# Designing a minibinder for a cyclophilin-like protein

The surface this binder covers is made mostly of beta strands, with a short helical stretch and nearby loops. It belongs to a cyclophilin TM1367-like domain-containing protein from Nitrososphaerota, and the sequence used may be just one domain. The binder is a 70-residue helical miniprotein that presents its first two helices to that surface.

Target sequence: MSSVKKQVKIAVENLQEVKAELVRFYAPITVDEIIRKLPLEGFLASWENAIYITVDVERGAEKPVTKLRKGDIFYWPPGRVVGVALEEHSARTQTVKVGRCIDDVEPLKGARNGSRMRISPL

Starting binder: QKNFEDMSFKELFEVYIAAFKAFIQEEPDEEISKAFEKLQKALQKVVKENISSSSIEEFKKALKKYLALQ

Here is the predicted structure of the unmutated complex.
Amino acid sequence: MSSVKKQVKIAVENLQEVKAELVRFYAPITVDEIIRKLPLEGFLASWENAIYITVDVERGAEKPVTKLRKGDIFYWPPGRVVGVALEEHSARTQTVKVGRCIDDVEPLKGARNGSRMRISPL
Amino acid sequence: QKNFEDMSFKELFEVYIAAFKAFIQEEPDEEISKAFEKLQKALQKVVKENISSSSIEEFKKALKKYLALQ
């Protein structure tokens, strides 16, 4: 039986690492596909209240949410992105919650557009 | 105004961010969505090839095609 949670770390260039977990219960099919694609790596975009990277994951909006809390990890199908919410905000339509940060995400607020970001197993 | 063909990857990525923001604010048709998908795949190749010259050129071409649909 697969574990409910997958422990990961979020690393952005020149910033402190953040421990997090992917949580299958939030969106089992989507989270399993993300886990199979670990490590995720990309050049991040910092926009509004989140940071994002493009991912090679093609899924629909499984159990979409309307709100993201600070530290939530999400997948947004229209943009093919995985992101980290840096503040609580209303979610875009079709937003899928896939995990949460365990550590404080304040270090990630220093991220600049084009920095490398990696999400990898602990 | 800087020529698109002379842009560094970082400058191209800023153009990409602007395109991404526009994409999420509209209800794109199938043609635009498919072009955006190709653009995302080209960006993934830049990541996988650690910003190789050929992957940058491929990304630039995909970005140019996407912008032409606007």

Every structure, outcome and effect on binding described here is a computer prediction, not a measurement. In each trial, a script changes the template, meaning the best design so far, and the variant is compared with it. All changed residues belong to the binder.

1. What happens with Phe9 to Tyr, Gln25 to Tyr and Gln40 to Tyr? The variant scores below the template and has no reliable pose. In the template, Phe9 rests on the target's Phe43, Gln25 grazes its Trp47, and Gln40 hydrogen bonds to its Thr54 and Gly79 backbone. A bulky ring may be unable to reproduce those bonds, though any of the tyrosines could be responsible.

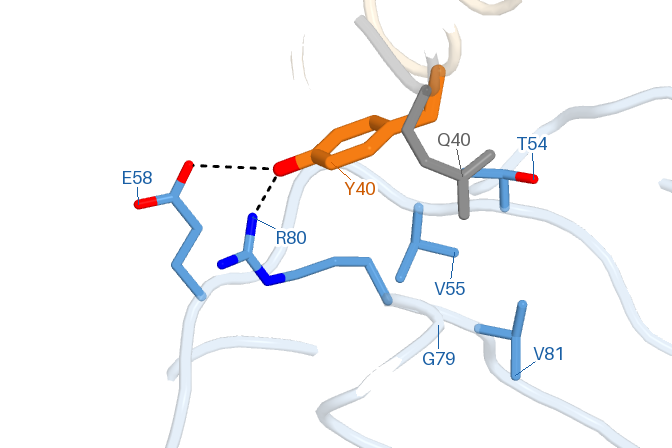
Gln40 to Tyr near the target's Thr54, Gly79 and Arg80, with the old side chain gray, the new one orange and target residues blue. In every panel, a dashed line is a polar contact in that particular model; only those that persist from model to model count as bonds in the text.

2. How do Glu14 to Ser, Glu37 to Asp, Gln40 to Lys and Leu43 to Ile fare? Together they score below the template, and the model cannot place the binder with confidence. Glu14 and Leu43 make only light contact to begin with. The likelier causes are on helix 2, where Asp shortens the side chain that forms a salt bridge with the target's Arg80, and Lys brings positive charge near that arginine.

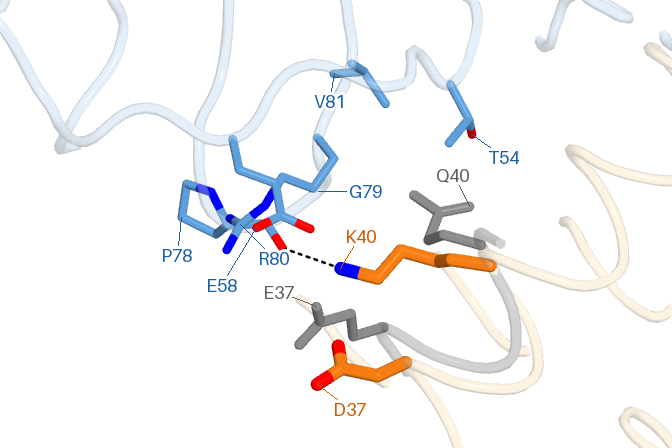
Gln40 to Lys and Glu37 to Asp beside the target's Thr54, Glu58, Gly79 and Arg80.

3. What does Asn50 to Met do on its own? It scores far below the template, leaving no dependable pose. Asn50 lies in the loop after helix 2 and hydrogen bonds to the target's Arg116. Methionine is a poor partner for that bond, and it may also suit the loop's shape less well.

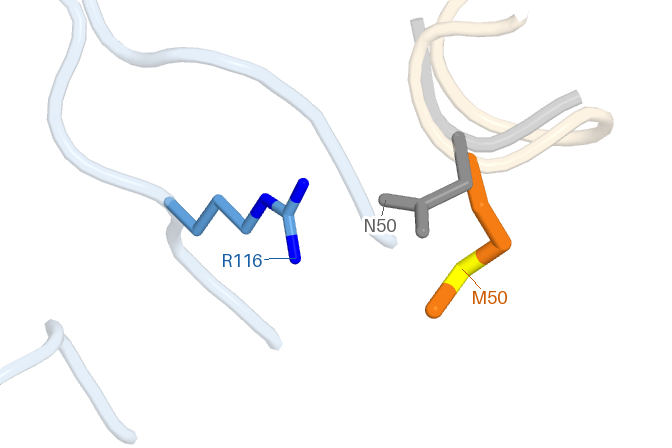
Asn50 to Met next to the target's Arg116.

4. What comes of Phe9 to Met, Phe13 to Leu and Lys21 to Arg? The result scores below the template. On helix 1, Met9 loses steady contact with the target's Phe43, while Leu13 keeps that contact but gives up the target's Leu44 and Gly114. Arg21 stays on the target's Trp47 and adds a hydrogen bond to its Ser46 backbone, and the binder's Val46 reaches the target's Phe43. These gains apparently fail to replace the broad aromatic rings.

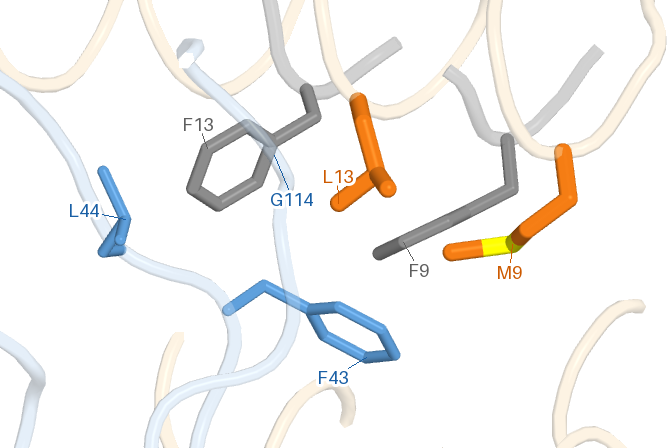
Phe13 to Leu and Phe9 to Met by the target's Phe43, Leu44 and Gly114.

5. How about Ile17 to Asp, Phe20 to Arg, Glu37 to Leu and Lys41 to Leu? This set scores below the template, with its placement uncertain. Ile17 normally lies against the target's Ala45 and Asn113, and Phe20 against its Val81, so burying charges there is probably costly. Leu37 also cannot form a salt bridge with the target's Arg80, while Lys41 has no steady contact to lose.

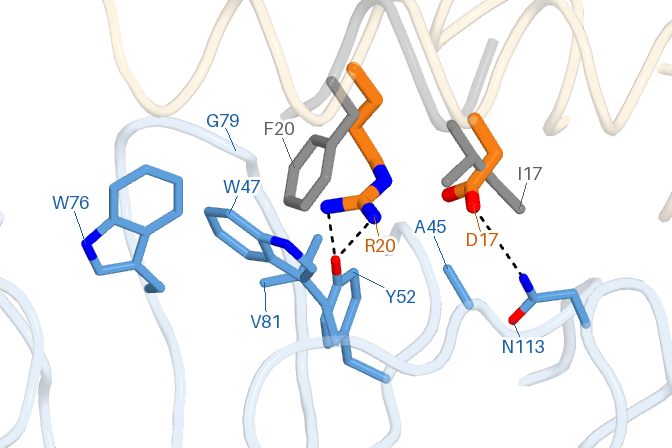
Phe20 to Arg and Ile17 to Asp among the target's Ala45, Tyr52, Val81 and Asn113.

6. Where do Tyr16 to Leu, Lys21 to Ile, Ile24 to Gln and Gln44 to Tyr leave the design? It scores far below the template, and no convincing pose emerges. The changes replace both Lys21 and Ile24 at the target's Trp47, making position 24 polar where it also meets the target's Trp76. They also remove the glutamine that bonds to the backbone of the target's Thr54, a residue Tyr16 only brushes. Their effects cannot be separated.

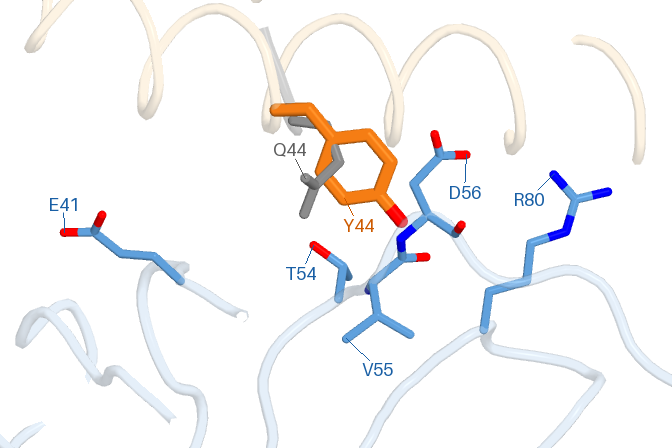
Gln44 to Tyr near the target's Thr54, Val55 and Asp56.

7. What follows from Phe9 to Leu and Glu14 to Asp? The pair scores below the template. Leu9 only skims the target's Phe43, Asp14 loses a faint contact with its Asn113, and the binder's Asn50 no longer bonds to the target's Arg116. As in trial 4, a nonaromatic side chain at position 9 seems to cover its partner poorly.

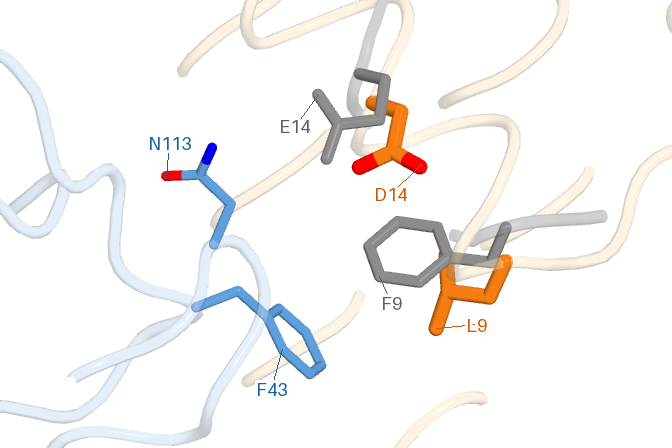
Phe9 to Leu and Glu14 to Asp with the target's Phe43 and Asn113.

8. What is the effect of Ile24 to Met and Val47 to Phe? The variant scores above the template and takes its place. Met24 retains the target's Trp47, Trp76 and Arg92, reaches its Tyr52, and forms a backbone hydrogen bond to that arginine. Phe47 keeps the target's Glu41, Gly42 and Phe43 and extends to its Arg116. Wider coverage plausibly helps, though neither change can be credited alone.

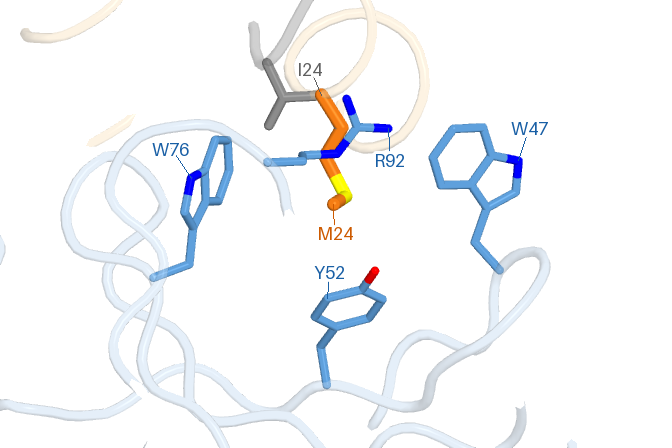
Ile24 to Met among the target's Trp47, Tyr52, Trp76 and Arg92.

9. How do Gln25 to Glu and Gln40 to Leu compare? They score below the template. Glu25 stays on the target's Trp47 and gains a salt bridge with its Arg92, but sits near the like charge of its Glu48. Leu40 fits against the target's Thr54, Gly79 and Arg80 without glutamine's hydrogen bonds, and the binder's Phe36 leaves that glycine. Nonpolar contact seems a poor substitute for those bonds.

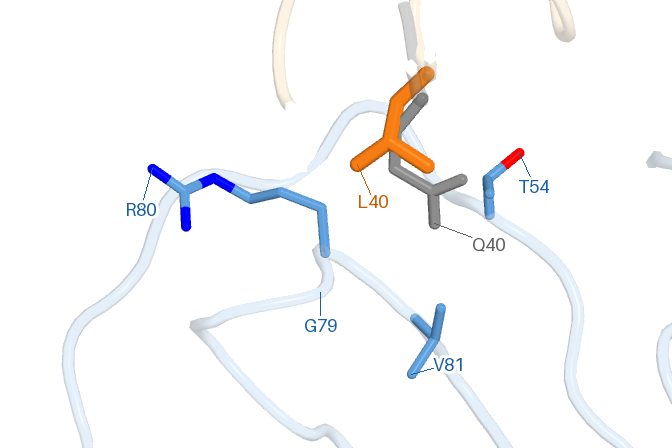
Gln40 to Leu beside the target's Thr54, Gly79 and Arg80.

10. What about Leu43 to His and Gln44 to Glu? This design scores far below the template and lacks a trustworthy pose. Leu43 lightly touches the target's Phe43 and Thr54, and Gln44 bonds to that threonine's backbone. Histidine makes a nonpolar spot more polar, while glutamate could be repelled by the target's nearby Asp56.

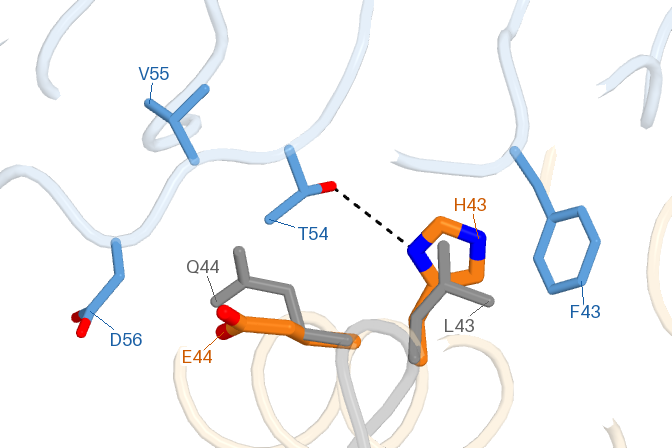
Gln44 to Glu and Leu43 to His near the target's Phe43, Thr54 and Asp56.

11. What do Phe13 to Glu, Lys21 to Trp and Met24 to Tyr bring? The design scores far below the template, with no settled position on the target. Glutamate puts a charge where Phe13 covers the target's Phe43, Asn113 and Gly114. The new rings at positions 21 and 24 may also crowd the target's Trp47, which the original flexible side chains lie against.

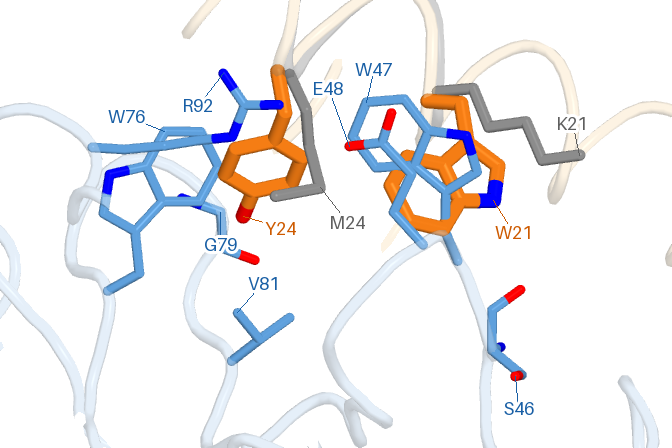
An overlay of Met24 to Tyr and Lys21 to Trp around the target's Trp47, Trp76 and Arg92.

12. How does the binder respond to Phe9 to Glu and Met24 to Asp? It scores far below the template, and its pose becomes unreliable. Both changes put acids where nonpolar side chains meet target rings: Phe43 for position 9, and Trp47, Tyr52 and Trp76 for position 24. Stripping water from those charges is a likely penalty.

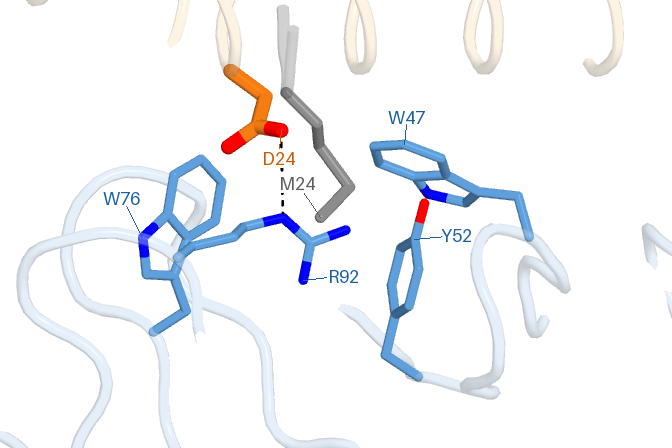
Met24 to Asp among the target's Trp47, Tyr52, Trp76 and Arg92.

13. What does Met24 to Val do alone? It scores above the template and is carried forward. Valine keeps the target's Trp47 and Trp76 but loses its Tyr52 and Arg92, including the hydrogen bond. Elsewhere, the binder's Phe13 gains contact with the target's Leu44, while the binder's Phe20 and Phe36 each lose some contact. The contacts do not explain the improvement, but a compact nonpolar residue evidently suffices here.

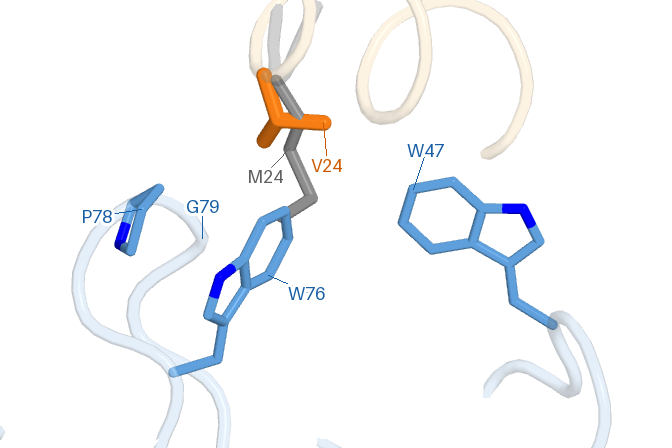
An overlay of Met24 to Val beside the target's Trp47 and Trp76.

14. What results from Phe13 to Ser, Lys21 to Val, Val24 to Gln and Leu43 to Tyr? The combination scores far below the template, and the model finds no clear pose. Serine is too small to cover the target as Phe13 does, from Phe43 to Gly114. The other changes alter the packing on the target's Trp47, Trp76 and Phe43, so several losses may add up.

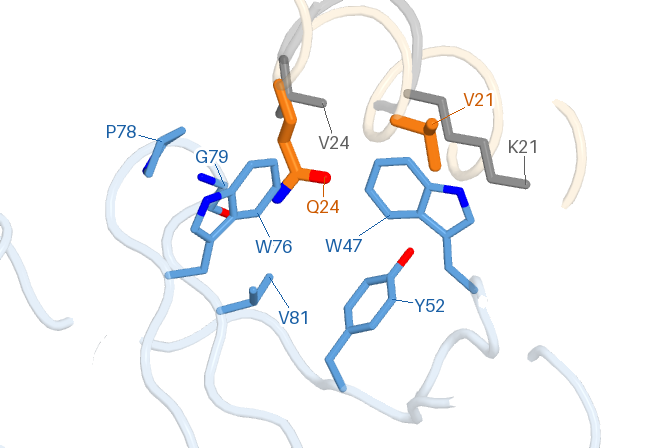
An overlay of Val24 to Gln and Lys21 to Val near the target's Trp47, Tyr52 and Trp76.

15. How do Glu14 to Ile, Phe23 to Asn and Phe47 to Leu perform? They score far below the template. Ile14 loses the hydrogen bond that Glu14 now makes to the target's Asn113, and the binder's Phe13 also leaves that residue. Asn23 gives up a light touch on the target's Pro78, while Leu47 keeps all of the ring's partners. These modest differences do not fully account for so large a drop.

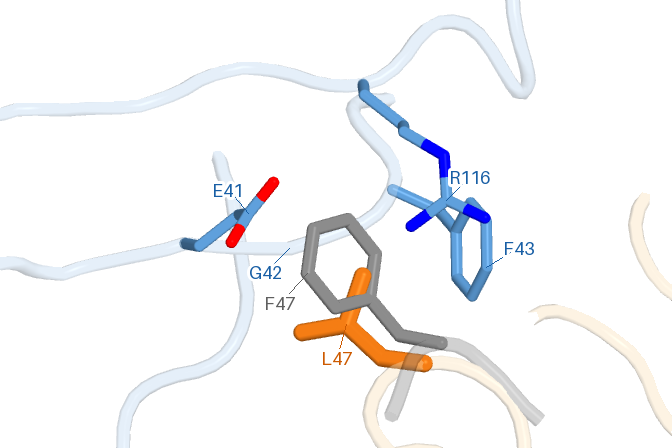
Phe47 to Leu against the target's Glu41, Gly42, Phe43 and Arg116.

16. What happens with Val24 to Met, Glu37 to Leu and Ile51 to Glu? This variant scores above the template and replaces it. Met24 recovers the target's Tyr52 and Arg92. Leu37 trades a salt bridge with the target's Arg80 for packing on its Gly79 and Arg80, and removes a charge near its Glu58. In the loop, Glu51 stays on the target's Phe43 and adds a salt bridge with its Arg116. Since valine beats methionine in trial 13, the gain may come from the other two changes.

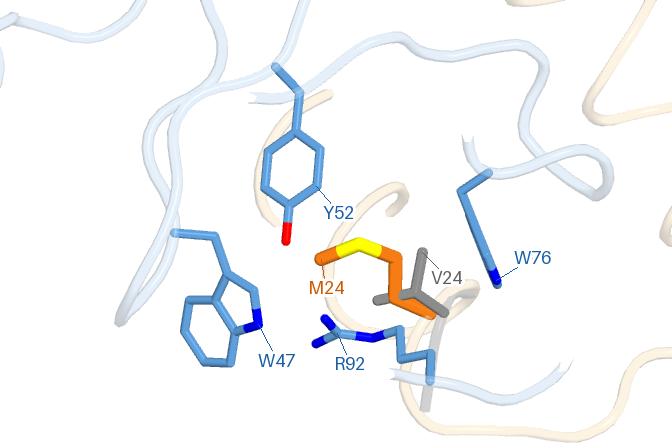
An overlay of Val24 to Met among the target's Trp47, Tyr52, Trp76 and Arg92.

17. What comes of Ile17 to Leu, Pro28 to Asn, Gln44 to Leu and Lys60 to Arg? The design scores above the template and becomes the new one. Leu17 keeps the target's Ala45 and Asn113. Gln44 now only rests on the target's Thr54, and leucine shifts that contact to its Asp56. Position 28 in a loop and position 60 on helix 3 make no steady target contact, so the source of the gain is unclear.

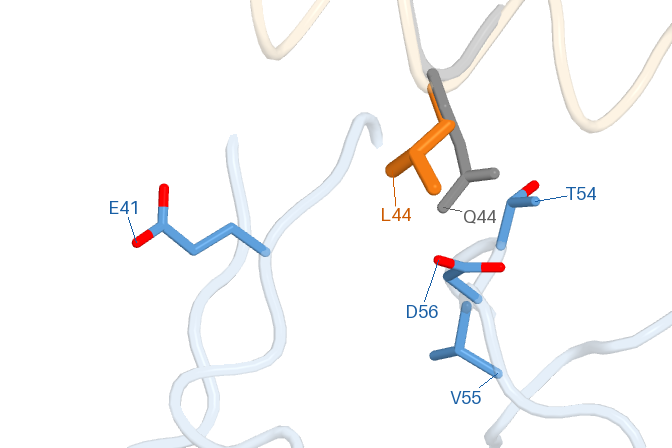
Gln44 to Leu near the target's Thr54, Val55 and Asp56.

18. How do Leu17 to Asp and Phe36 to Tyr turn out? The pair scores far below the template. Asp17 hydrogen bonds to the target's Asn113 but no longer covers its Ala45. Tyr36 stays on the target's Gly79, though the binder's Leu37 loses that contact. As in trial 5, a charge seems ill suited to position 17, but the tyrosine may contribute too.

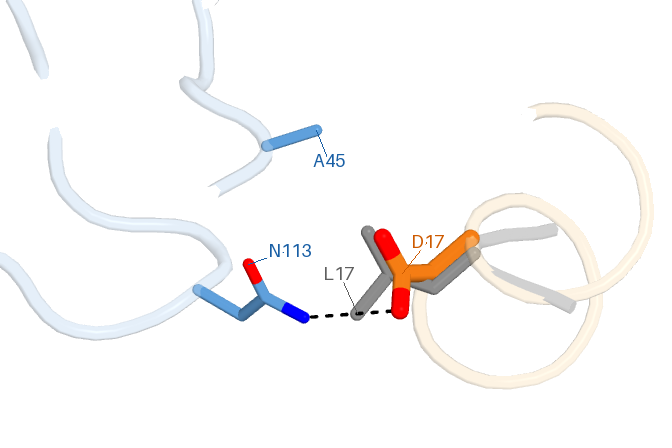
Leu17 to Asp with the target's Ala45 and Asn113.

19. What is the effect of Leu37 to Asp and Gln40 to Met? They score far below the template. Asp37 forms a salt bridge with the target's Arg80 but leaves its Gly79, as does the binder's Phe36. Met40 lies against the target's Thr54 and Arg80 without glutamine's hydrogen bonds, and the binder's Lys41 now sits near that arginine's like charge. The salt bridge apparently cannot offset these costs.

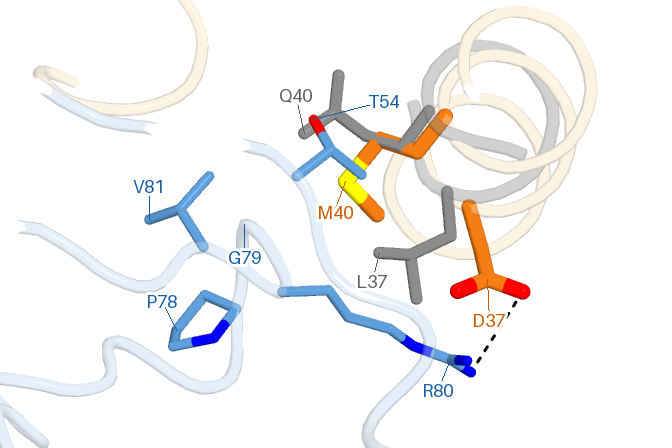
Gln40 to Met and Leu37 to Asp beside the target's Thr54, Gly79 and Arg80.

The best design is the one from trial 17, which scores far above the start and has a confidently predicted interface. It carries Ile17 to Leu, Ile24 to Met, Pro28 to Asn, Glu37 to Leu, Gln44 to Leu, Val47 to Phe, Ile51 to Glu and Lys60 to Arg.

Final binder: QKNFEDMSFKELFEVYLAAFKAFMQEENDEEISKAFLKLQKALLKVFKENESSSSIEEFRKALKKYLALQ

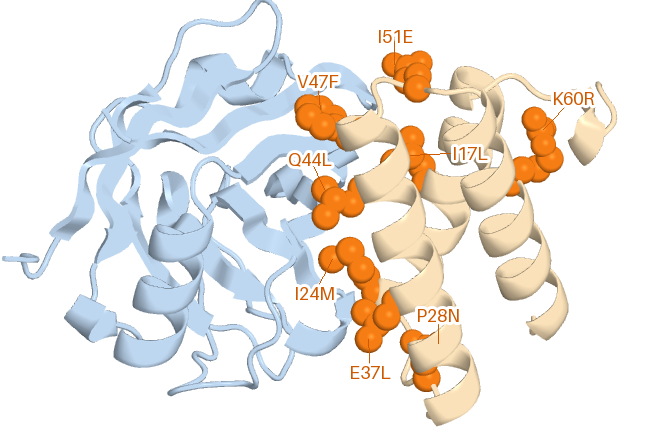
The whole final complex, with the target pale blue, the binder pale orange and side chains that differ from the start as orange spheres.

What does this target want from a binder? Along helix 1, the predictions favor a largely nonpolar face. The binder's Phe9 and Phe13 cover the target's Phe43, Leu or Ile at position 17 covers its Ala45, and Phe20 meets its Tyr52 and Val81. Position 24 suits Met or Val against the target's Trp47 and Trp76, with Lys21 alongside.

On helix 2 and the following loop, they favor nonpolar packing combined with well-placed polar groups. The binder's Gln40 bonds to the target's Thr54 and Gly79 backbone, and every variant replacing it scores lower. Leu37 lies on the target's Gly79 and Arg80, while the binder's Phe47, Asn50 and Glu51 gather around the target's Arg116.

The predictions disfavor charges at binder positions 9, 13, 17, 20 and 24, smaller side chains in place of Phe9 or Phe13, and giving up the hydrogen bonds of Gln40 or Asn50. Only Asn50 to Met and Met24 to Val are tested alone, so the other preferences are inferred from changes made in groups.